# A nanobody against a Thermoflexus toxin-antitoxin protein

The nanobody covers a patch of helix and neighboring strand on its target, the cytotoxic translational repressor of a Thermoflexus toxin-antitoxin stability system. All structures and outcomes here are computed predictions, not laboratory measurements.

Target sequence: MLTIRFSRKALKDLERLPTKHRQQILEHIALLAEEANPRLTKIRHDRGLLLSHRAGEYRLYVQRGRGLLQILGIRKRNDAYR

Starting nanobody: EVQLQASGGGLVQPGGSLRLSCAASGITVSKYSMSWYRQAPGKQREVVATITSRGTKMYQDSVEGRFTISRDMAKNTVYLQMNSLKPEDTAVYFCNANNGKNPGDNYWGQGTQVTVSS

Predicted complex (target, then binder):
């Protein structure tokens, strides 16, 4: 199980969400930290590996390594990428 | 009636420790995501730590490794153990309970003041 940390940006993103969606995202993050092979999409690697994960109406931007799951941002999904 | 009673705040020197308690009544803490928030003067309230109903613990960057959230099911109480305290941790700390099932099912305790100064 990974240790879960939130950046300041991710915390601001989380606080802007409706309370119901915030709790749903927290549950997704908990499950993501427990999974051995979670579904993560590579986005960028020139500043360290940036990954994304679909969480309902939202997409999580995360980094993993050294026993950590760092939550960097939360954005509402653009359905054009489905 | 749901009540969350936060306590354990105080004045400490940098490097010191405090343990905050949030005693709950009217709800069972294991059925809620229980969180500690803090608000410094002139700043927005921010989440510090959360323990989900499943028991998963989550932390803000600035407190990970120094703060530990936990719960005691027999006492229906959530704790925040705060170690290696810094002046930047100075704030009013609030306990929150939310289960995400009903928009009105989000409860706040009264705050407890934590002051870290030389």
């Amino acid at each position: 199980m990974l240790t879960i940390r939130f950046s300041r940006k991710a915390l601001k993103d989380l606080e802007r969400l409706p309370t119901k969606h915030r709790q749903q995202i927290l549950e997704h993050i908990a499950l993501l930290a427990e999974e051995a092979n979670p579904r993560l999409t590579k986005i960028r690697h020139d500043r360290g590996l940036l990954l994304s994960h679909r969480a309902g109406e939202y997409r999580l931007y995360v980094q993993r390594g050294r026993g950590l799951l760092q939550i960097l941002g939360i954005r509402k999904r653009n359905d054009a990428y489905r | 009636e749901v009540q969350l009673q936060a306590s354990g705040g105080g004045l400490v020197q940098p490097g010191g420790s405090l343990r905050l308690s949030c005693a709950a009544s009217g709800i069972t803490v294991s059925k809620y995501s229980m969180s500690w928030y803090r608000q410094a003067p002139g700043k927005q309230r921010e989440v510090v730590a959360t323990i989900t109903s499943r028991g998963t613990k989550m932390y803000q960057d600035s407190v990970e490794g120094r703060f530990t959230i936990s719960r005691d099911m027999a006492k229906n109480t959530v704790y925040l153990q705060m170690n290696s305290l810094k002046p930047e941790d100075t704030a009013v700390y609030f306990c929150n309970a939310n289960n995400g099932k009903n928009p009105g099912d989000n409860y706040w305790g009264q705050g407890t003041q934590v002051t870290v100064s030389s």

Numbering runs sequentially along each chain, not by an antibody scheme. Substitutions are always in the binder.

At the start, the binder's CDR2 pairs backbones with the target's strand at Ile4 and Phe6 and reaches the helix around Ala30. CDR1 and CDR3 meet the target's Gln23, while framework acids form salt bridges with its Arg5 and Arg8.

## The loops along the target's helix

Would R54Y with G100L make the binder better? Probably not; it looks far worse, and the model cannot place it reliably. Tyrosine in CDR2 removes the charge that pairs Arg54 with the target's Glu34, while leucine adds bulk where CDR3 skims the target's Lys20 and Gln23. Either could be responsible.

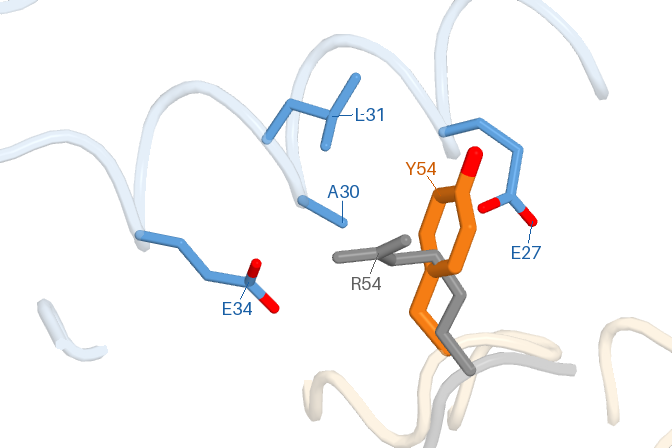
R54Y near target Glu27, Ala30, Leu31 and Glu34, with the old side chain gray, the new one orange and target residues blue. Each close-up shows one of several predicted models, with close polar atoms joined by dashes; the text follows the consensus of the predictions, so the two can differ.

Would S33A, K57F and Y59I leave the binder binding any differently? Yes, far more weakly by prediction, with no dependable pose. Alanine cannot make Ser33's hydrogen bond to the target's Gln23. The other substitutions reshape CDR2 beside the target's Ile4, which Lys57 grazes and Tyr59 holds through its backbone.

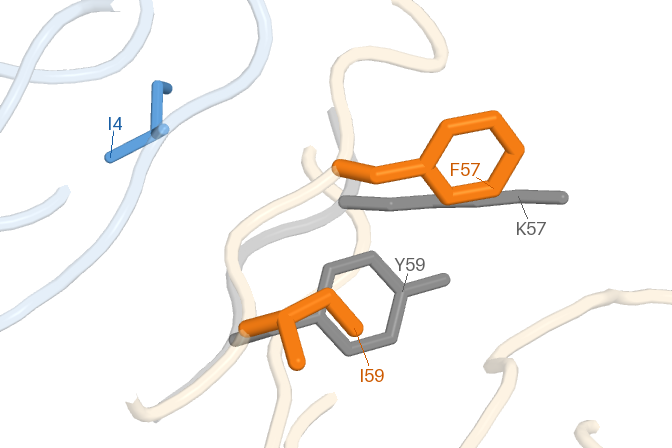
Y59I and K57F near target Ile4.

Do S33T, T50S and N98H bring about stronger binding? No, predicted binding weakens, and the placement becomes uncertain. Ser33 and Asn98 both meet the target's Gln23, and Thr50 brushes its Leu26. These modest changes keep polar side chains, and the contacts do not reveal which hurts.

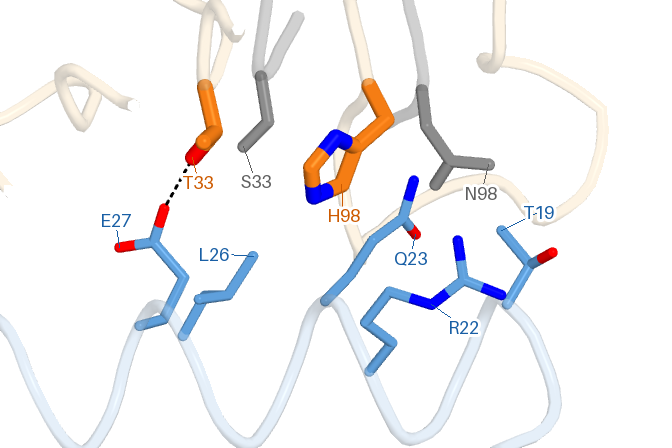
N98H and S33T near target Thr19, Arg22, Gln23, Leu26 and Glu27.

## CDR2 between helix and strand

Should T52Y with M58F be a priority to make? No, predicted binding falls sharply, leaving no trustworthy pose. Flexible Met58 nestles among the target's Ile4, Phe6, Leu26, Ile29 and Ala30, while Thr52 only skims its Glu27. Two rigid rings may be more than this space accommodates.

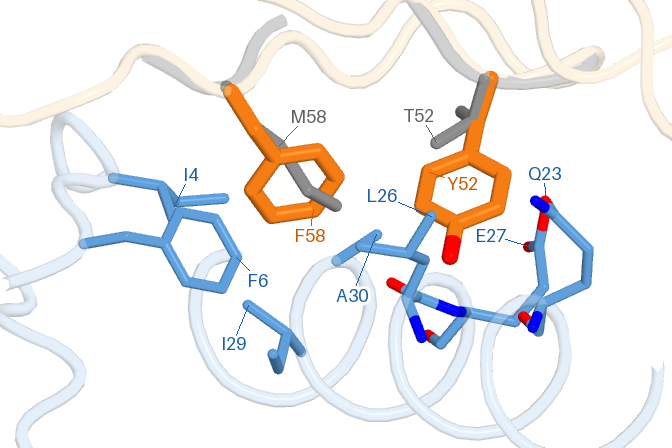
M58F and T52Y, laid onto the earlier design's pose, near target Ile4, Phe6, Leu26, Glu27 and Ala30.

Do S33T and T56V tend to improve or spoil binding? They improve it in the prediction, and this mutant becomes the best design so far. Thr33 keeps the hydrogen bond to the target's Gln23 and adds packing. Val56 swaps a hydroxyl for a methyl and touches the target's Met1 as well as Ala30, plausibly suiting these nonpolar neighbors. The binder's Tyr37 also gains a hydrogen bond to the target's Arg22.

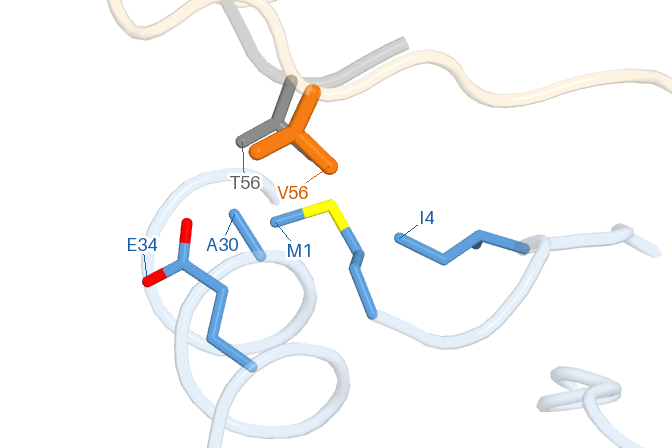
T56V near target Met1, Ile4, Ala30 and Glu34.

S53R with M58I: keep, cut or indifferent? Cut; modelled binding is far worse. Arg53 turns a glancing contact with the target's Glu27 into a salt bridge, but branched Ile58 retains only Ile4 and Phe6, losing Leu26, Ile29 and Ala30. The binder's Tyr37 also loses the target's Glu15 and Arg22. The added charge pair and other new helix contacts apparently cannot compensate.

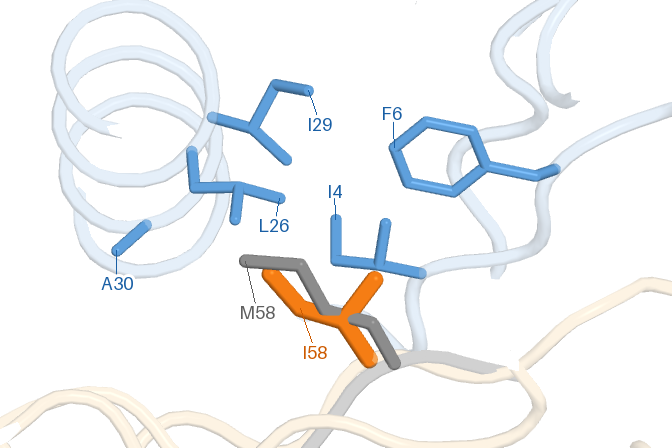
M58I near target Ile4, Phe6, Leu26, Ile29 and Ala30.

## CDR3 and its neighboring loops

Would N98W with G100P make the binder better? Probably not; it looks far worse. Trp98 still rests against the target's Gln23, while Pro100 lies against Glu27 rather than near Lys20 and Gln23. The binder loses hydrogen bonds from Thr33 to Gln23 and Tyr37 to Arg22, plus Arg54's salt bridge to Glu27. The large ring or the stiffer backbone may shift its seating.

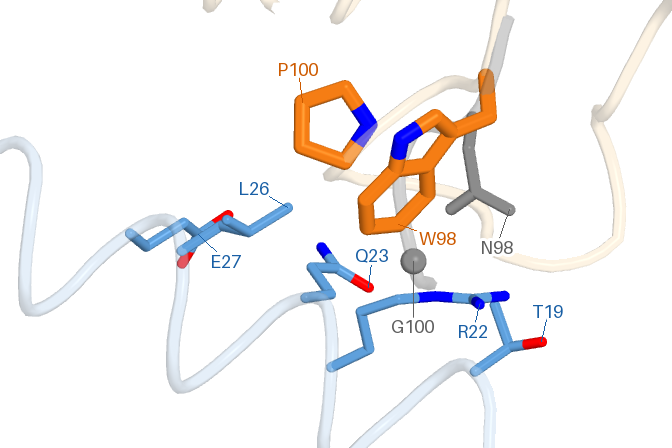
N98W and G100P near target Thr19, Arg22, Gln23, Leu26 and Glu27.

Would R54H, Y59L and N99G change how the binder binds? Yes, it is expected to bind far more weakly, and no convincing pose emerges. Shorter, mostly neutral histidine is a poor substitute for Arg54's salt bridges to the target's Glu27 and Glu34. Leucine also removes the ring from the strand-pairing residue, and glycine may loosen CDR3, so blame cannot be assigned.

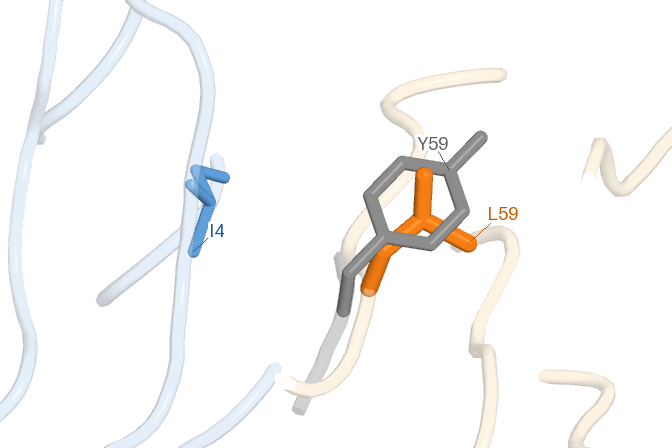
Y59L near target Ile4.

Do T52I, K57L and G100A bring about stronger binding? Yes, according to the model, making this the best design so far. Ala100 packs against the target's Gln23, which glycine only grazed. Ile52 now brushes the target's Leu26 and Ala30 besides Glu27, while Leu57, like lysine, scarcely reaches Ile4. Small nonpolar additions may improve the fit, although the binder's Tyr37 loses its bond to Arg22.

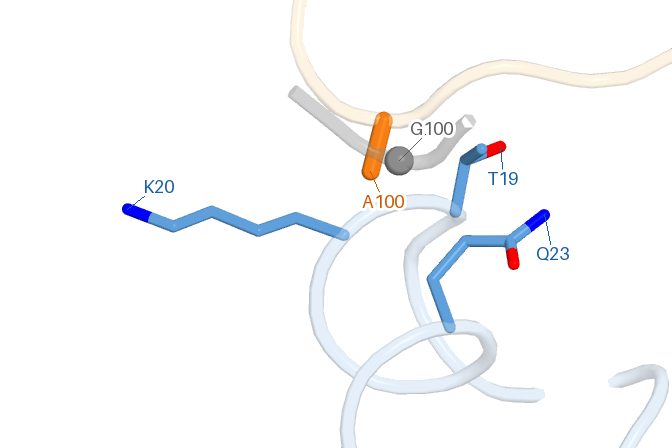
G100A near target Thr19, Lys20 and Gln23.

## Along the target's strand

Should M58A with N99W be a priority? No, computed binding drops steeply and the docking is unreliable. Alanine is too short to replace Met58 against the target's Ile4, Phe6, Leu26 and Ala30. An emptied pocket is a likely cause, though tryptophan also adds bulk in CDR3, where Asn99 has no lasting target contact.

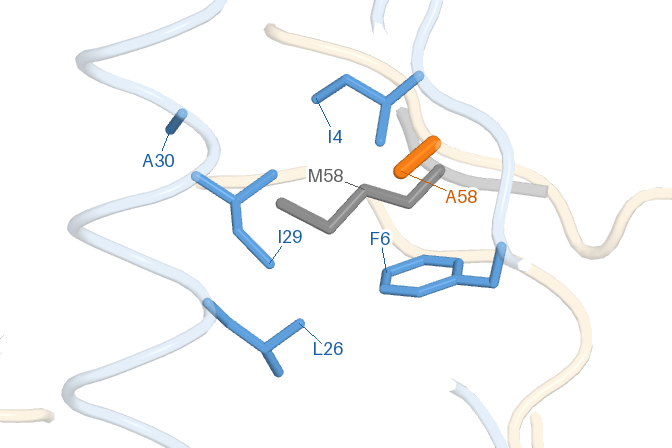
M58A near target Ile4, Phe6, Leu26, Ile29 and Ala30.

Do V56L, L57I and Y59F improve or spoil binding? They spoil it badly in the prediction, which finds no settled pose. Leucine may crowd the target's Met1 and Ala30 where valine fits, and isoleucine adds branching near the backbone beside its Ile4. Phenylalanine lacks only Tyr59's hydroxyl, which backbone pairing does not use, so the contacts leave the size of the loss unexplained.

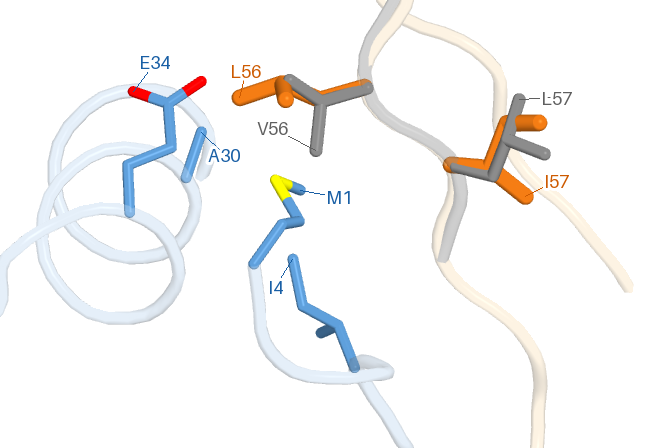
V56L and L57I, laid onto the earlier design's pose, near target Met1, Ile4, Ala30 and Glu34.

T33S with L57K: keep, cut or indifferent? Indifferent; predicted binding is about level, so Thr33 and Leu57 stay. Serine gives up packing but preserves the hydrogen bond to the target's Gln23, and lysine grazes its Ile4 as leucine does. Unless these reversals cancel each other, the earlier gains probably owe more to T56V and to T52I or G100A.

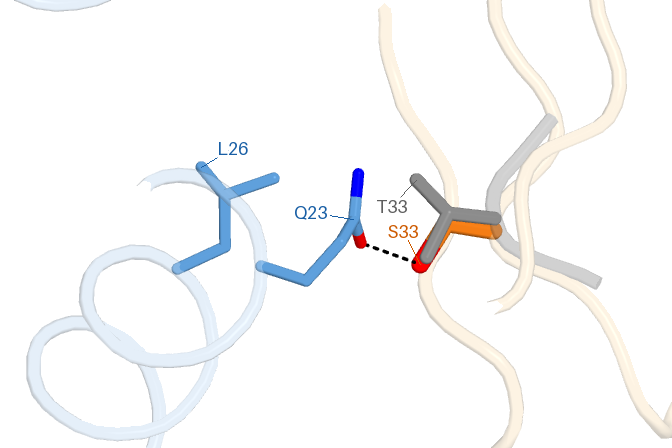
T33S near target Gln23 and Leu26.

## Around the target's Gln23 and Ile4

Would N98F with A100P make the binder better? Probably not; it looks far worse. Phe98 trades asparagine's hydrogen bond to the target's Gln23 for packing on Thr19 and Gln23. Pro100 loses alanine's contact, and the binder's Tyr37 parts from the target's Glu15. Proline may distort the loop, but the ring's effect is not separated.

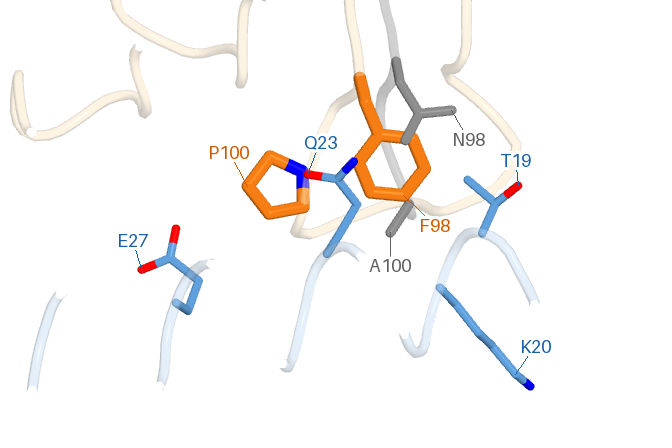
N98F and A100P near target Thr19, Lys20, Gln23 and Glu27.

Would L57W with Y59F alter binding? Yes, it is predicted to be far weaker, with no clear placement. Tryptophan puts a large ring where leucine just brushes the target's Ile4, close to Tyr59's backbone pairing. Either that bulk or the missing tyrosine hydroxyl could unsettle CDR2.

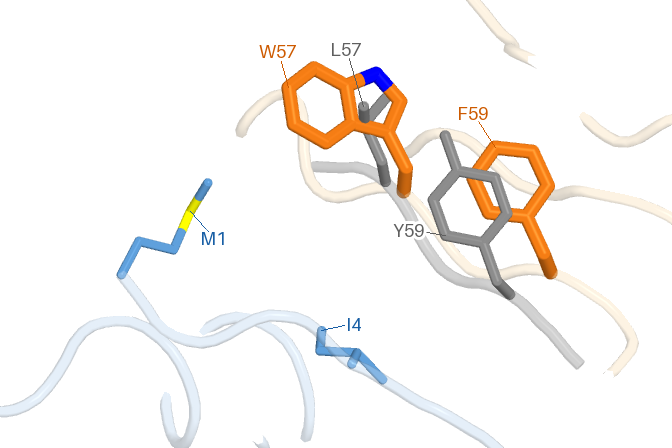
Y59F and L57W near target Met1 and Ile4.

Do I52S and A100P bring about stronger binding? No, modelled binding weakens greatly. Small, polar Ser52 keeps only a faint touch on the target's Ala30, and Pro100 meets Glu27 instead of Gln23. Despite extra CDR2 packing, the binder's Thr33 loses Gln23 and Tyr37 loses its hydrogen bond to Glu15. Proline's recurrence in poor mutants makes it a suspect.

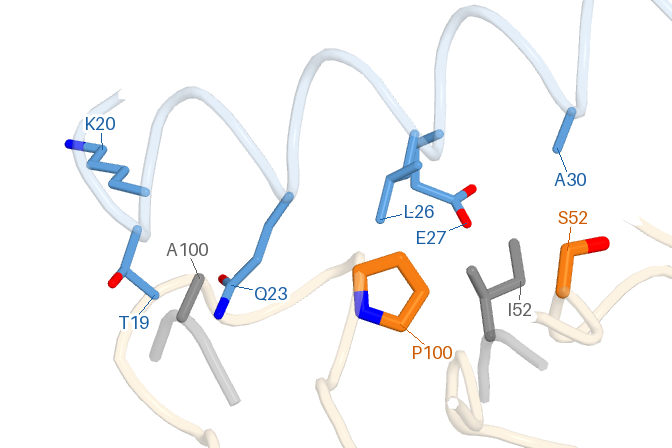
I52S and A100P near target Lys20, Gln23, Leu26, Glu27 and Ala30.

Should N98I with D105E be a priority? Yes, predicted binding rises, and both substitutions are kept. Ile98 exchanges the hydrogen bond to the target's Gln23 for packing on Thr19 and Gln23. Neither acid at binder position 105 steadily touches the target, so isoleucine is the likelier, though unproven, contributor. Phe98 makes similar contacts in a much poorer mutant, which also carries Pro100.

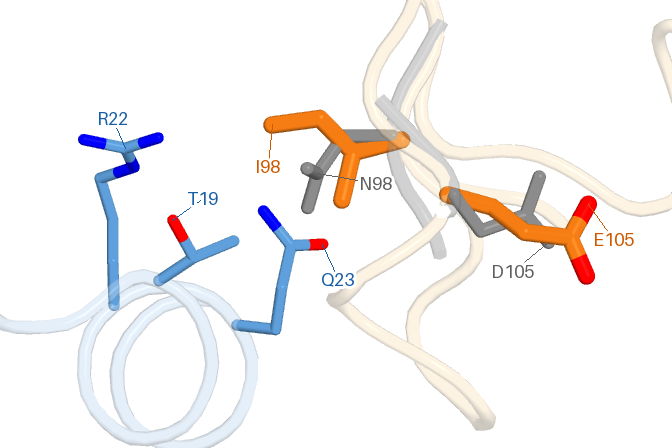
N98I and D105E near target Thr19, Arg22 and Gln23.

## What this target wants

The best design overall carries S33T, T52I, T56V, K57L, N98I, G100A and D105E. It is predicted to bind far better than the start, with a confidently modelled interface.

Final nanobody: EVQLQASGGGLVQPGGSLRLSCAASGITVSKYTMSWYRQAPGKQREVVATIISRGVLMYQDSVEGRFTISRDMAKNTVYLQMNSLKPEDTAVYFCNAINAKNPGENYWGQGTQVTVSS

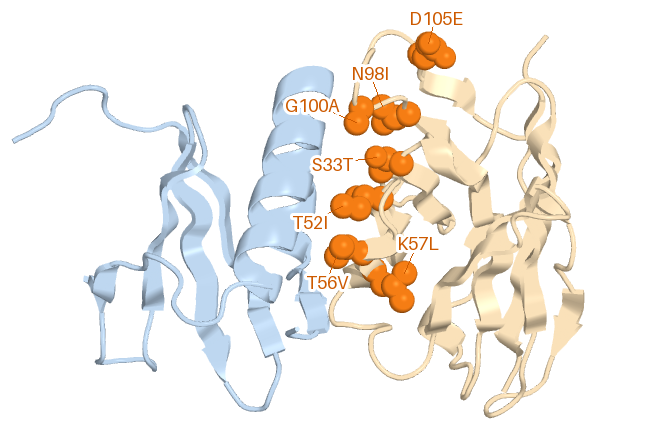
The final complex, with the target pale blue, the binder pale orange and side chains that differ from the start as orange spheres.

The predictions favor a binder that keeps flexible Met58 in the target's hydrophobic pocket, Tyr59 along its strand and positive Arg54 facing its Glu27 and Glu34. In the framework, the binder's Glu46 and Glu64 pair with the target's Arg8 and Arg5, Asp61 bonds to the Phe6 backbone, and Tyr37 bonds to Glu15, though none of these is varied.

Around that core, the model prefers compact nonpolar side chains at binder positions 52, 56, 98 and 100, and a small hydroxyl-bearing one at 33 for the target's Gln23. Position 57 appears to accept leucine or lysine.

The predictions discourage proline or leucine at 100, new aromatic rings in CDR2 or CDR3, and replacing Arg54, Met58 or Tyr59. Because every mutant combines substitutions, these warnings rest on patterns rather than isolated effects.